The target was the transcription elongation factor GreA/GreB C-terminal domain-containing protein from Flavobacteriaceae.

Target sequence: MKYKRLQVEKEEYAVLKQLLHLEGPALASSMPKHLYKLQAELREANVLNEADMVDDVVRLNSLVTISTMDNSWTNTFRLVLPTKSNAKEKKISVLLPMGAAVLGYAKGDPIQWEFPGGIKELKVVDVVQHTTQEK

Starting minibinder sequence: GKSKKEIKEEVQDYLDFFEEFGYKEPPKTVFYLFKYGIMIEEEDLEDYYEAIKEIMKEKEKERKLKKNQ

The predicted pose of the binder on its target:
Amino acid sequence: MKYKRLQVEKEEYAVLKQLLHLEGPALASSMPKHLYKLQAELREANVLNEADMVDDVVRLNSLVTISTMDNSWTNTFRLVLPTKSNAKEKKISVLLPMGAAVLGYAKGDPIQWEFPGGIKELKVVDVVQHTTQEK
Amino acid sequence: GKSKKEIKEEVQDYLDFFEEFGYKEPPKTVFYLFKYGIMIEEEDLEDYYEAIKEIMKEKEKERKLKKNQ
């Protein structure tokens, strides 16, 4: 992990804090397990102003390419807030497993994805930041 | 709310995408992923759960046919 902790912009962190109830109970029997890891990572995140934000980290609205370590499978999607999620357009909610696994990680980082049969290691191949023109 | 047709199409699209990653959870767990992940309206919850169960049953049937070839 290039930066040791998630790198998250201040305004994005404020939104994620509300969505994930970071000040509430950390565990609920009904909550999907992948959100527990993201909650913990966000509590330890490095929260930055926009001016200090690095360019190679997955953010809300980033276009993200991930792959298996052997490159046998690859996928590209846009990370979005839940209300903008649309699988047909490859806009994947930060609260779904694929989204939660990549938020705040840098290009080149390994990421761990939880599957029923165990944890699968993937990597962040590319991150393209979105411009202000998209909603 | 959304129509039952719109909900089925949406669930199909998500489950097809999840299948690319080998994601296999029981329908109840998948429902909670949708509920927390895509902000489903309260009035649509039952229709989403029914669509998830139906489509996952179809996908399991398809997997069994492929395994038996």

All structures and binding effects described here were computed, and none was measured.

The first mutant of the binder, Y36S+G37M, gave a large predicted loss against the starting design, its parent. In the parent's second helix, Y36 hydrogen-bonded to target S30 and lay against M31, P32 and L35, while the G37 backbone bonded to target S93. The mutant could not be placed reliably, so either the missing ring or crowding by methionine may have been responsible.

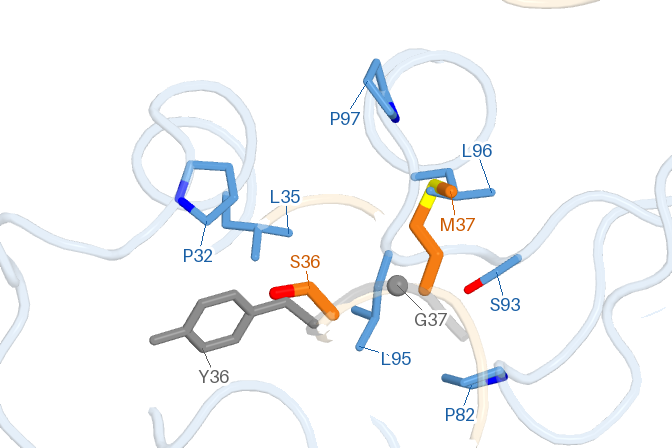
Y36S+G37M overlaid on the parent's pose, with old side chains in gray, new ones in orange and target residues, including P32, L35 and S93, in blue. The close-ups each come from a single predicted structure, whose polar contacts are dashed; the discussion ignores those that don't recur across predictions.

F18M+G37N was predicted to be severely damaging. Binder F18 had rested on target L96, and the mutant had no trustworthy pose for comparison. Having twice been replaced in a large loss, G37 seemed to sit where the backbone approached target S93 too closely for a side chain, although neither mutant changed it alone.

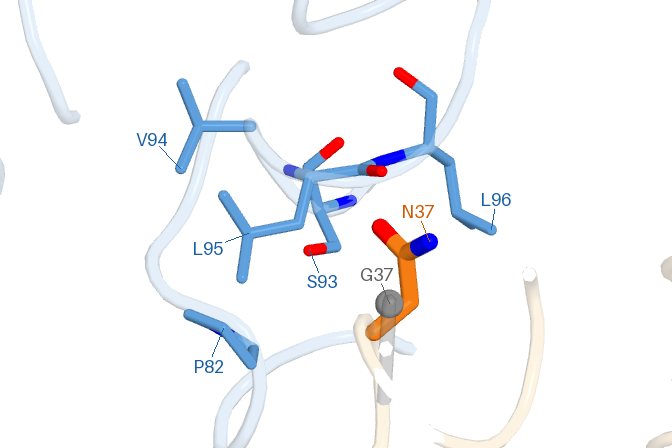
G37N superimposed on the parent's pose near target P82, S93, L95 and L96.

With D13E+Y23I, computed binding went down sharply, and the binding mode was uncertain. Binder D13 had only grazed target A87 and K88, whereas Y23, in the loop between the helices, lay against target P97 and F115. Aromatic rings stack well on proline and phenylalanine, making the lost tyrosine the likelier cause.

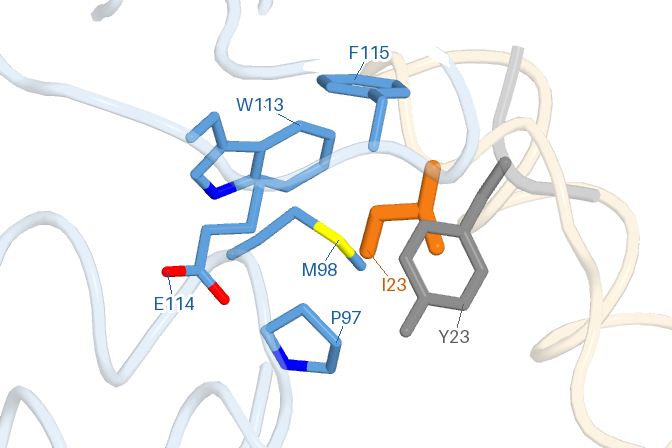
Y23I overlaid on the parent's pose beside target P97, W113 and F115.

L33I+Y36F produced a large predicted gain and became the parent. Binder I33 kept leucine's contacts with target H34 and P97 but not P32. Binder F36 gave up the hydrogen bond to target S30 while staying against M31, P32 and L35. Isoleucine's branching may have fitted the surface better, but the contacts did not explain the gain, and neither mutation could be credited separately.

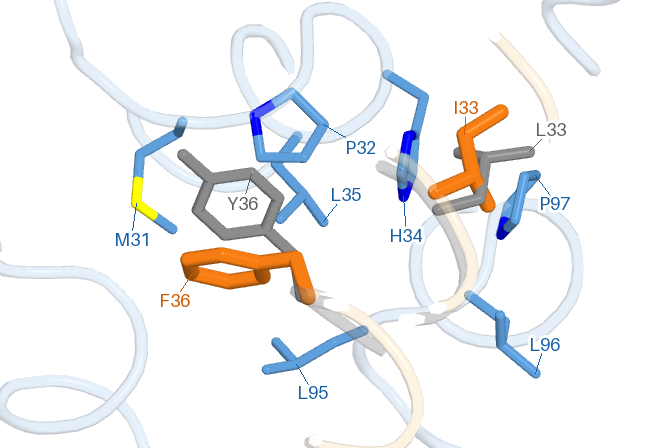
L33I+Y36F among target M31, P32, H34, L35 and P97.

F36H+I38Q was predicted to weaken binding greatly. Histidine only brushed target P32, L35 and L95, and glutamine traded isoleucine's packing on target S85 and L96 for a hydrogen bond to S85. Binder F21 also lost target I66. The new polar contact apparently did not repay the lost nonpolar packing.

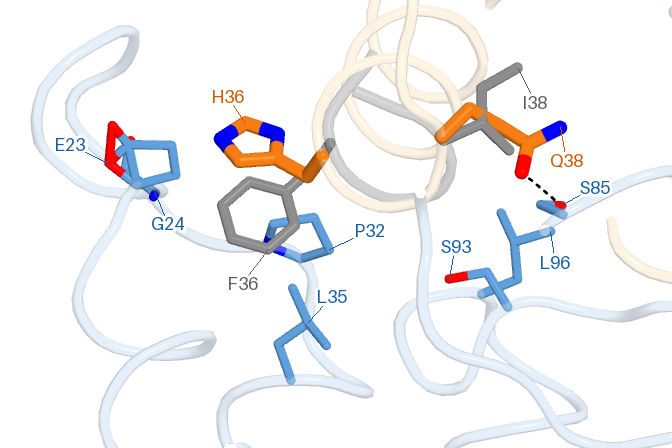
F36H+I38Q with target P32, L35, S85 and L96.

Computed binding went up with F17L+F36K, and both mutations were carried forward. In the first helix, L17 retained target I92 and M98 but no longer reached K90. Binder K36 touched only target P32, leaving M31 and L35. These reduced contacts offered no clear reason for the gain, but showed that neither position strictly needed a ring.

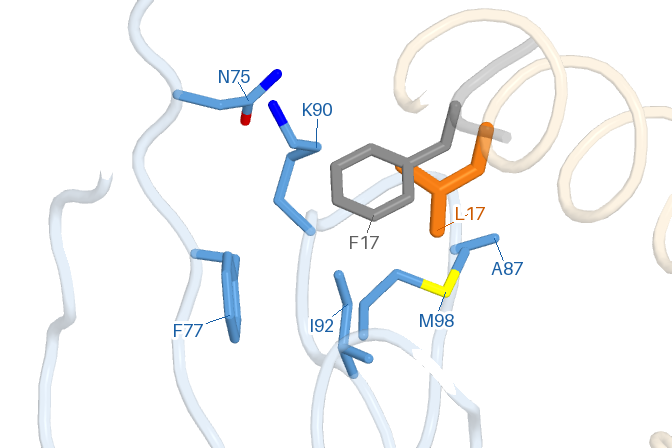
F17L near target K90, I92 and M98.

Y23D+K24E brought a large predicted loss. Binder Y23 had contacted target P97, F115 and P116, with K24 just reaching P116, and neither acidic replacement held a stable contact. The first helix rearranged its contacts too, with E20 losing its bond to target N75. Carboxylates are costly to remove from water and probably suited this nonpolar patch poorly.

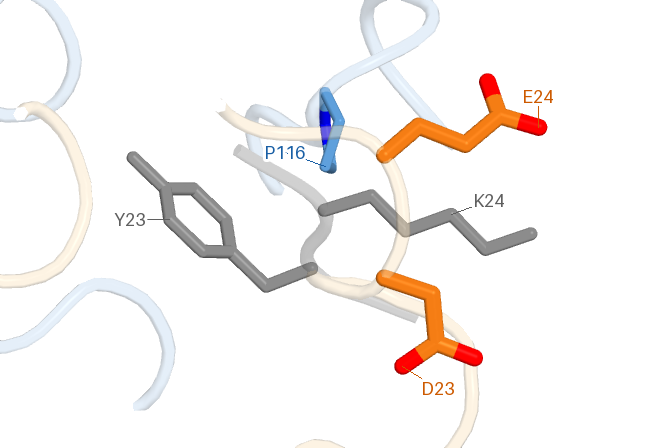
Y23D+K24E near target P116, with the parent overlaid on the new pose.

I33V+I38V was predicted to be highly damaging, though each side chain lost just one carbon. Binder V33 lay on target L96 instead of P32, H34 and P97, while V38 only skimmed the L96 that isoleucine had covered. Binder Y32 also came away from target S30. Side-chain reach thus appeared to matter along the second helix, beyond hydrophobicity alone.

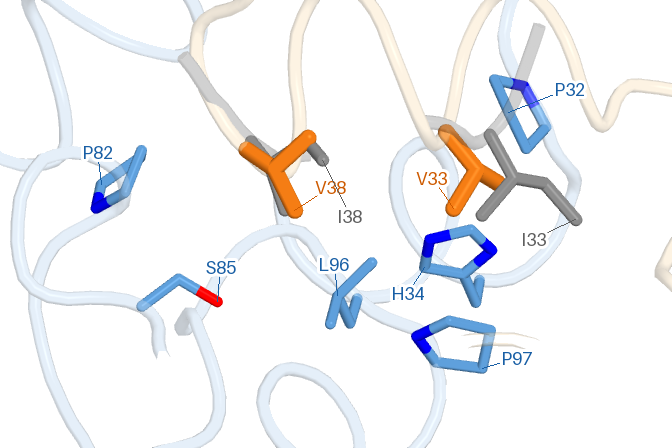
I33V+I38V with target P32, H34, L96 and P97.

D13L+Y32M left computed binding about level, so the parent was kept. Binder L13 settled against target A87 and K88, which aspartate had merely grazed. Binder M32 lost tyrosine's bond to the target S30 backbone and most of its packing along that loop, while K36 gained contacts with target L19 and M31. Gains and losses may have cancelled, or both positions may have mattered little.

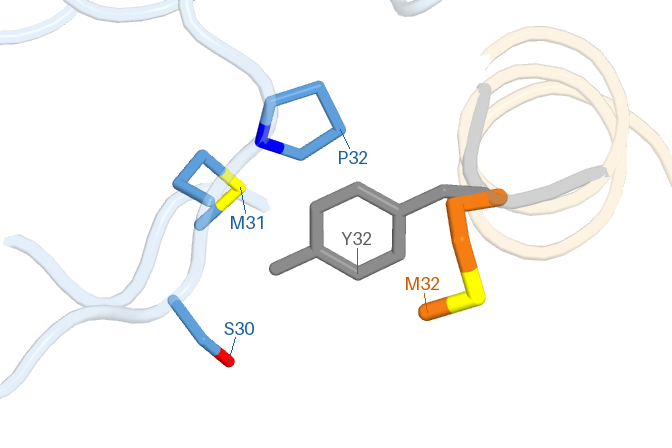
Y32M beside target S30, M31 and P32.

K24L+Y32K was predicted to be tolerated, with no advantage to carry forward. Binder L24 stayed at the fringe of target P116, as lysine had. Binder K32 kept only a glancing contact with target P32, while E20 and K36 picked up target W73 and L35, respectively. Again, tyrosine's hold on the target S30 loop looked dispensable.

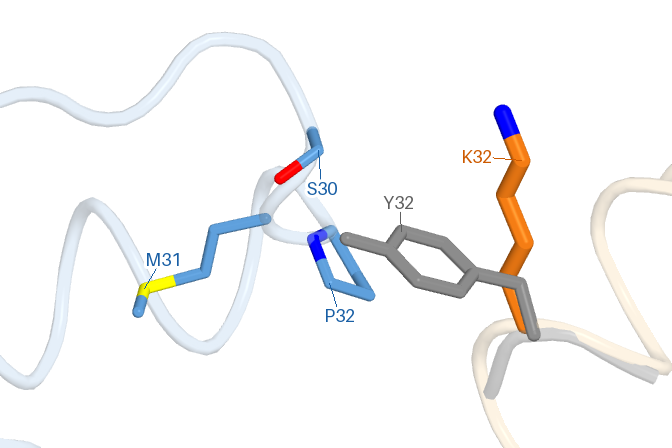
Y32K next to target S30, M31 and P32.

For F21T+E25L, the predicted loss was large. Binder F21 had nestled among target I66, W73, N75, F77, M98 and W113, a mostly hydrophobic pocket rich in aromatic rings. Threonine, small and polar, touched target K120 instead. Binder L25 added target F115 to the existing P116 contact, so the vacated pocket was the more plausible cause.

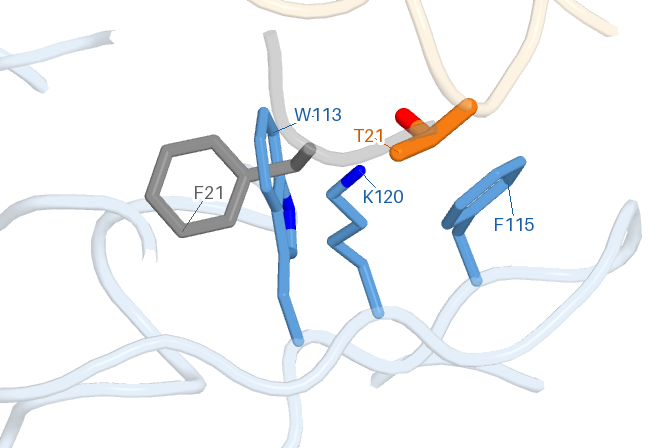
F21T with target W113, F115 and K120, the parent superimposed on the new pose.

E20W+I33K was predicted to weaken binding severely. In the parent, E20 hydrogen-bonded to target N75, and I33 sat against target P32, H34 and P97. No dependable pose emerged for the mutant. Either a bulky ring replacing a polar partner or a charge entering a packing site could have disrupted the fit.

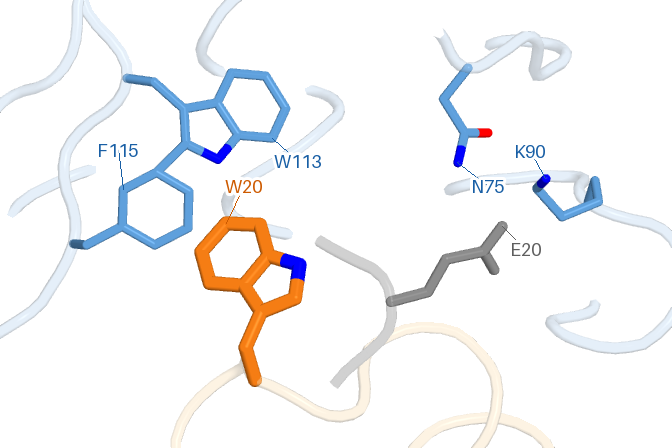
E20W overlaid on the parent's pose near target N75, K90, W113 and F115.

Computed binding went far down with G37P+I38M. Binder P37 touched target L95 but lacked glycine's backbone bond to S93, and M38 did not maintain the contact with target L96. Binder Y23 and Y32 also lost target P97 and S30, respectively. Proline has no amide hydrogen and distorts helices, so the result fitted the earlier suggestion that position 37 needed glycine.

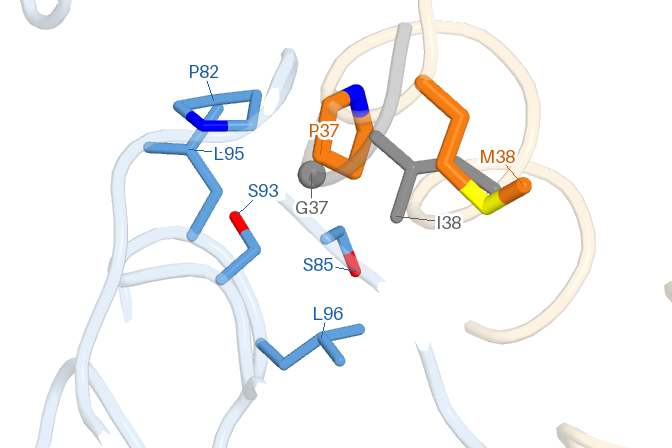
G37P+I38M among target S85, S93, L95 and L96.

F34L+K36Y was predicted to be advantageous and became the parent. Where lysine had touched only target P32, the restored Y36 lay against M31, P32 and L35 and hydrogen-bonded to S30. Binder L34 lightly touched target L96, whereas F34 had made no lasting contact. Elsewhere, binder F18 gained packing on target L96 as I38 lost it. Tyrosine's broader contact was a plausible source of the gain, though L34 may have contributed.

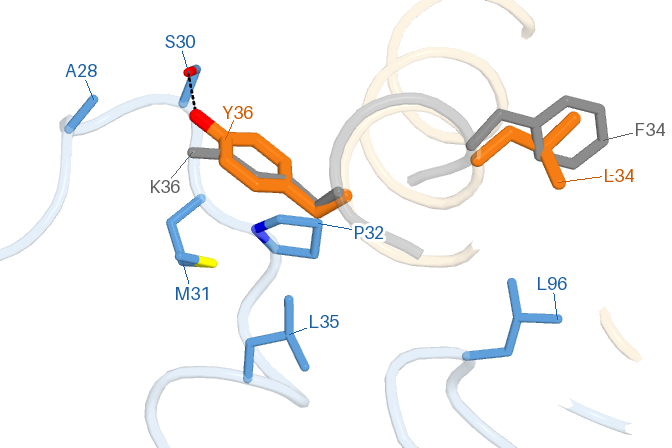
F34L+K36Y with target S30, M31, P32, L35 and L96.

D13E+K24I made essentially no difference to predicted binding and was not retained. Binder position 13 still contacted target K88, and position 24 still contacted target P116. Tolerance of D13E here, albeit in a different parent, supported Y23I as the cause of the earlier D13E+Y23I loss.

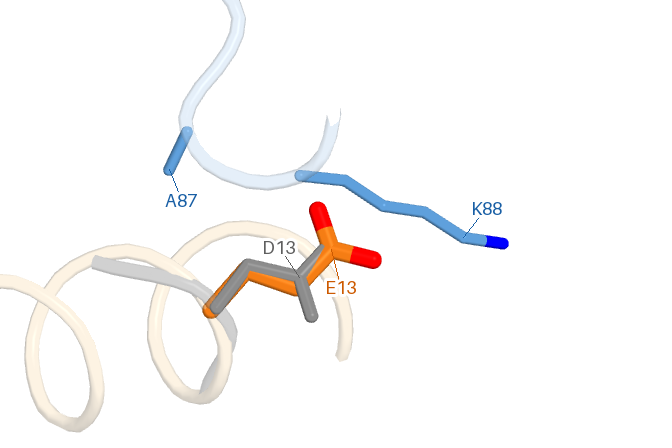
D13E beside target A87 and K88.

D13A+G22S resulted in a predicted loss. Binder A13 kept target K88 and added A87, while S22 lost glycine's light contact with target F115 and P116. Despite new contacts elsewhere, binder E20 lost its hydrogen bonds to target W73 and N75 and its salt bridge with K90. Since position 13 had accepted other residues, serine may have altered the turn leaving the first helix.

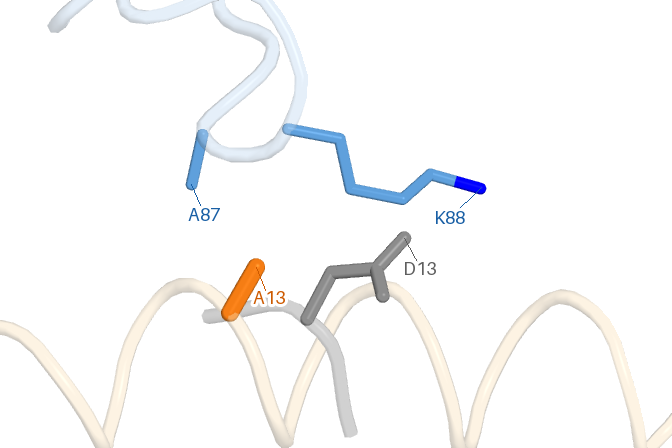
D13A near target A87 and K88.

F21E+I33T was predicted to be very damaging. Binder E21 made no persistent contact in place of phenylalanine's extensive packing, and T33 left target P32, H34 and P97 for a faint touch on L96. The whole binder shifted, with L17, F18 and E20 also losing contacts. Polar side chains probably could not substitute at these hydrophobic anchors.

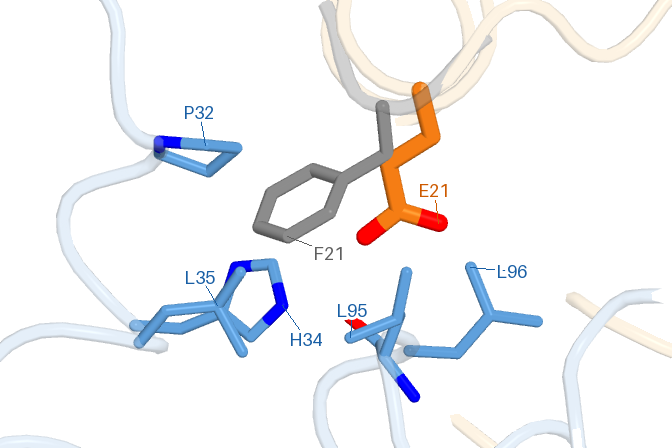
F21E with target P32, H34, L35, L95 and L96, the parent overlaid on the new pose.

With E20Q+I38N, computed binding went down. Neutral Q20 kept the backbone hydrogen bond to target W73 but lost the bond to N75 and the salt bridge with K90. Binder N38 bonded to target S85, where isoleucine had made only light contact, while F18 and I33 lost target L96 and H34, respectively. Either the missing charge or the added polarity at position 38 could have accounted for the loss.

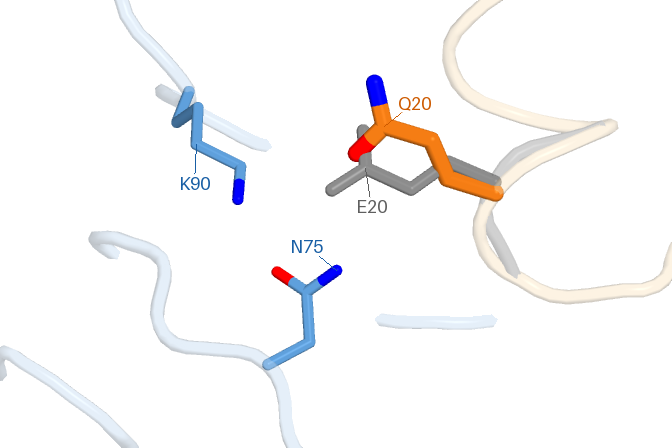
E20Q next to target N75 and K90.

The best design overall was therefore the parent obtained with F34L+K36Y. It differed from the start by F17L+L33I+F34L, position 36 having returned to tyrosine, and showed a large predicted gain over it with a confidently modelled interface.

Final sequence: GKSKKEIKEEVQDYLDLFEEFGYKEPPKTVFYILKYGIMIEEEDLEDYYEAIKEIMKEKEKERKLKKNQ

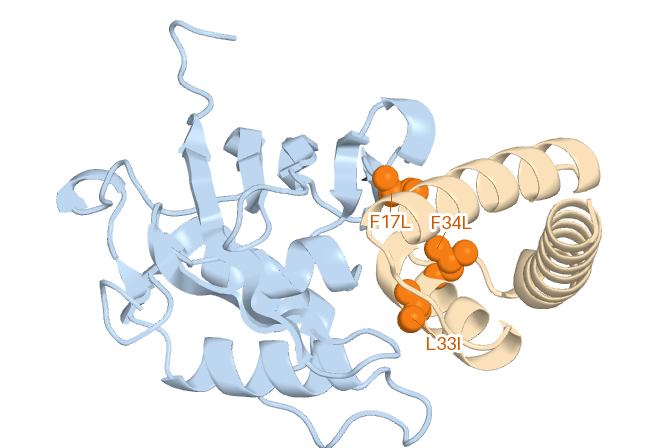
The final complex, with the target in pale blue, the binder in pale orange and the side chains changed by F17L+L33I+F34L as orange spheres.

The predictions favored a binder that presented closely fitted hydrophobic side chains from both helices, although paired mutations left each position's role an inference. On the first helix, they favored aromatic F21 in the pocket lined by target I66, W73, F77, I92, M98 and W113. Binder Y14, L17 and F18 extended that packing across target A87, I92 and L96, and acidic E20 engaged target N75 and K90. In the loop, they favored the ring of Y23 against target P97.

On the second helix, the preferred residues were isoleucine at 33 against target P32, H34 and P97, leucine at 34, glycine at 37 beside target S93, and isoleucine at 38 despite its light final contact. Binder Y36 suited target S30, M31, P32 and L35, though phenylalanine and lysine also appeared there in improved mutants. Binder positions 13, 24 and 32 allowed more variety. The changes to avoid, according to the predictions, were small or polar residues at 21, 33 and 38, removal of the ring at 23 and replacement of G37, with weaker evidence against altering E20 or G22.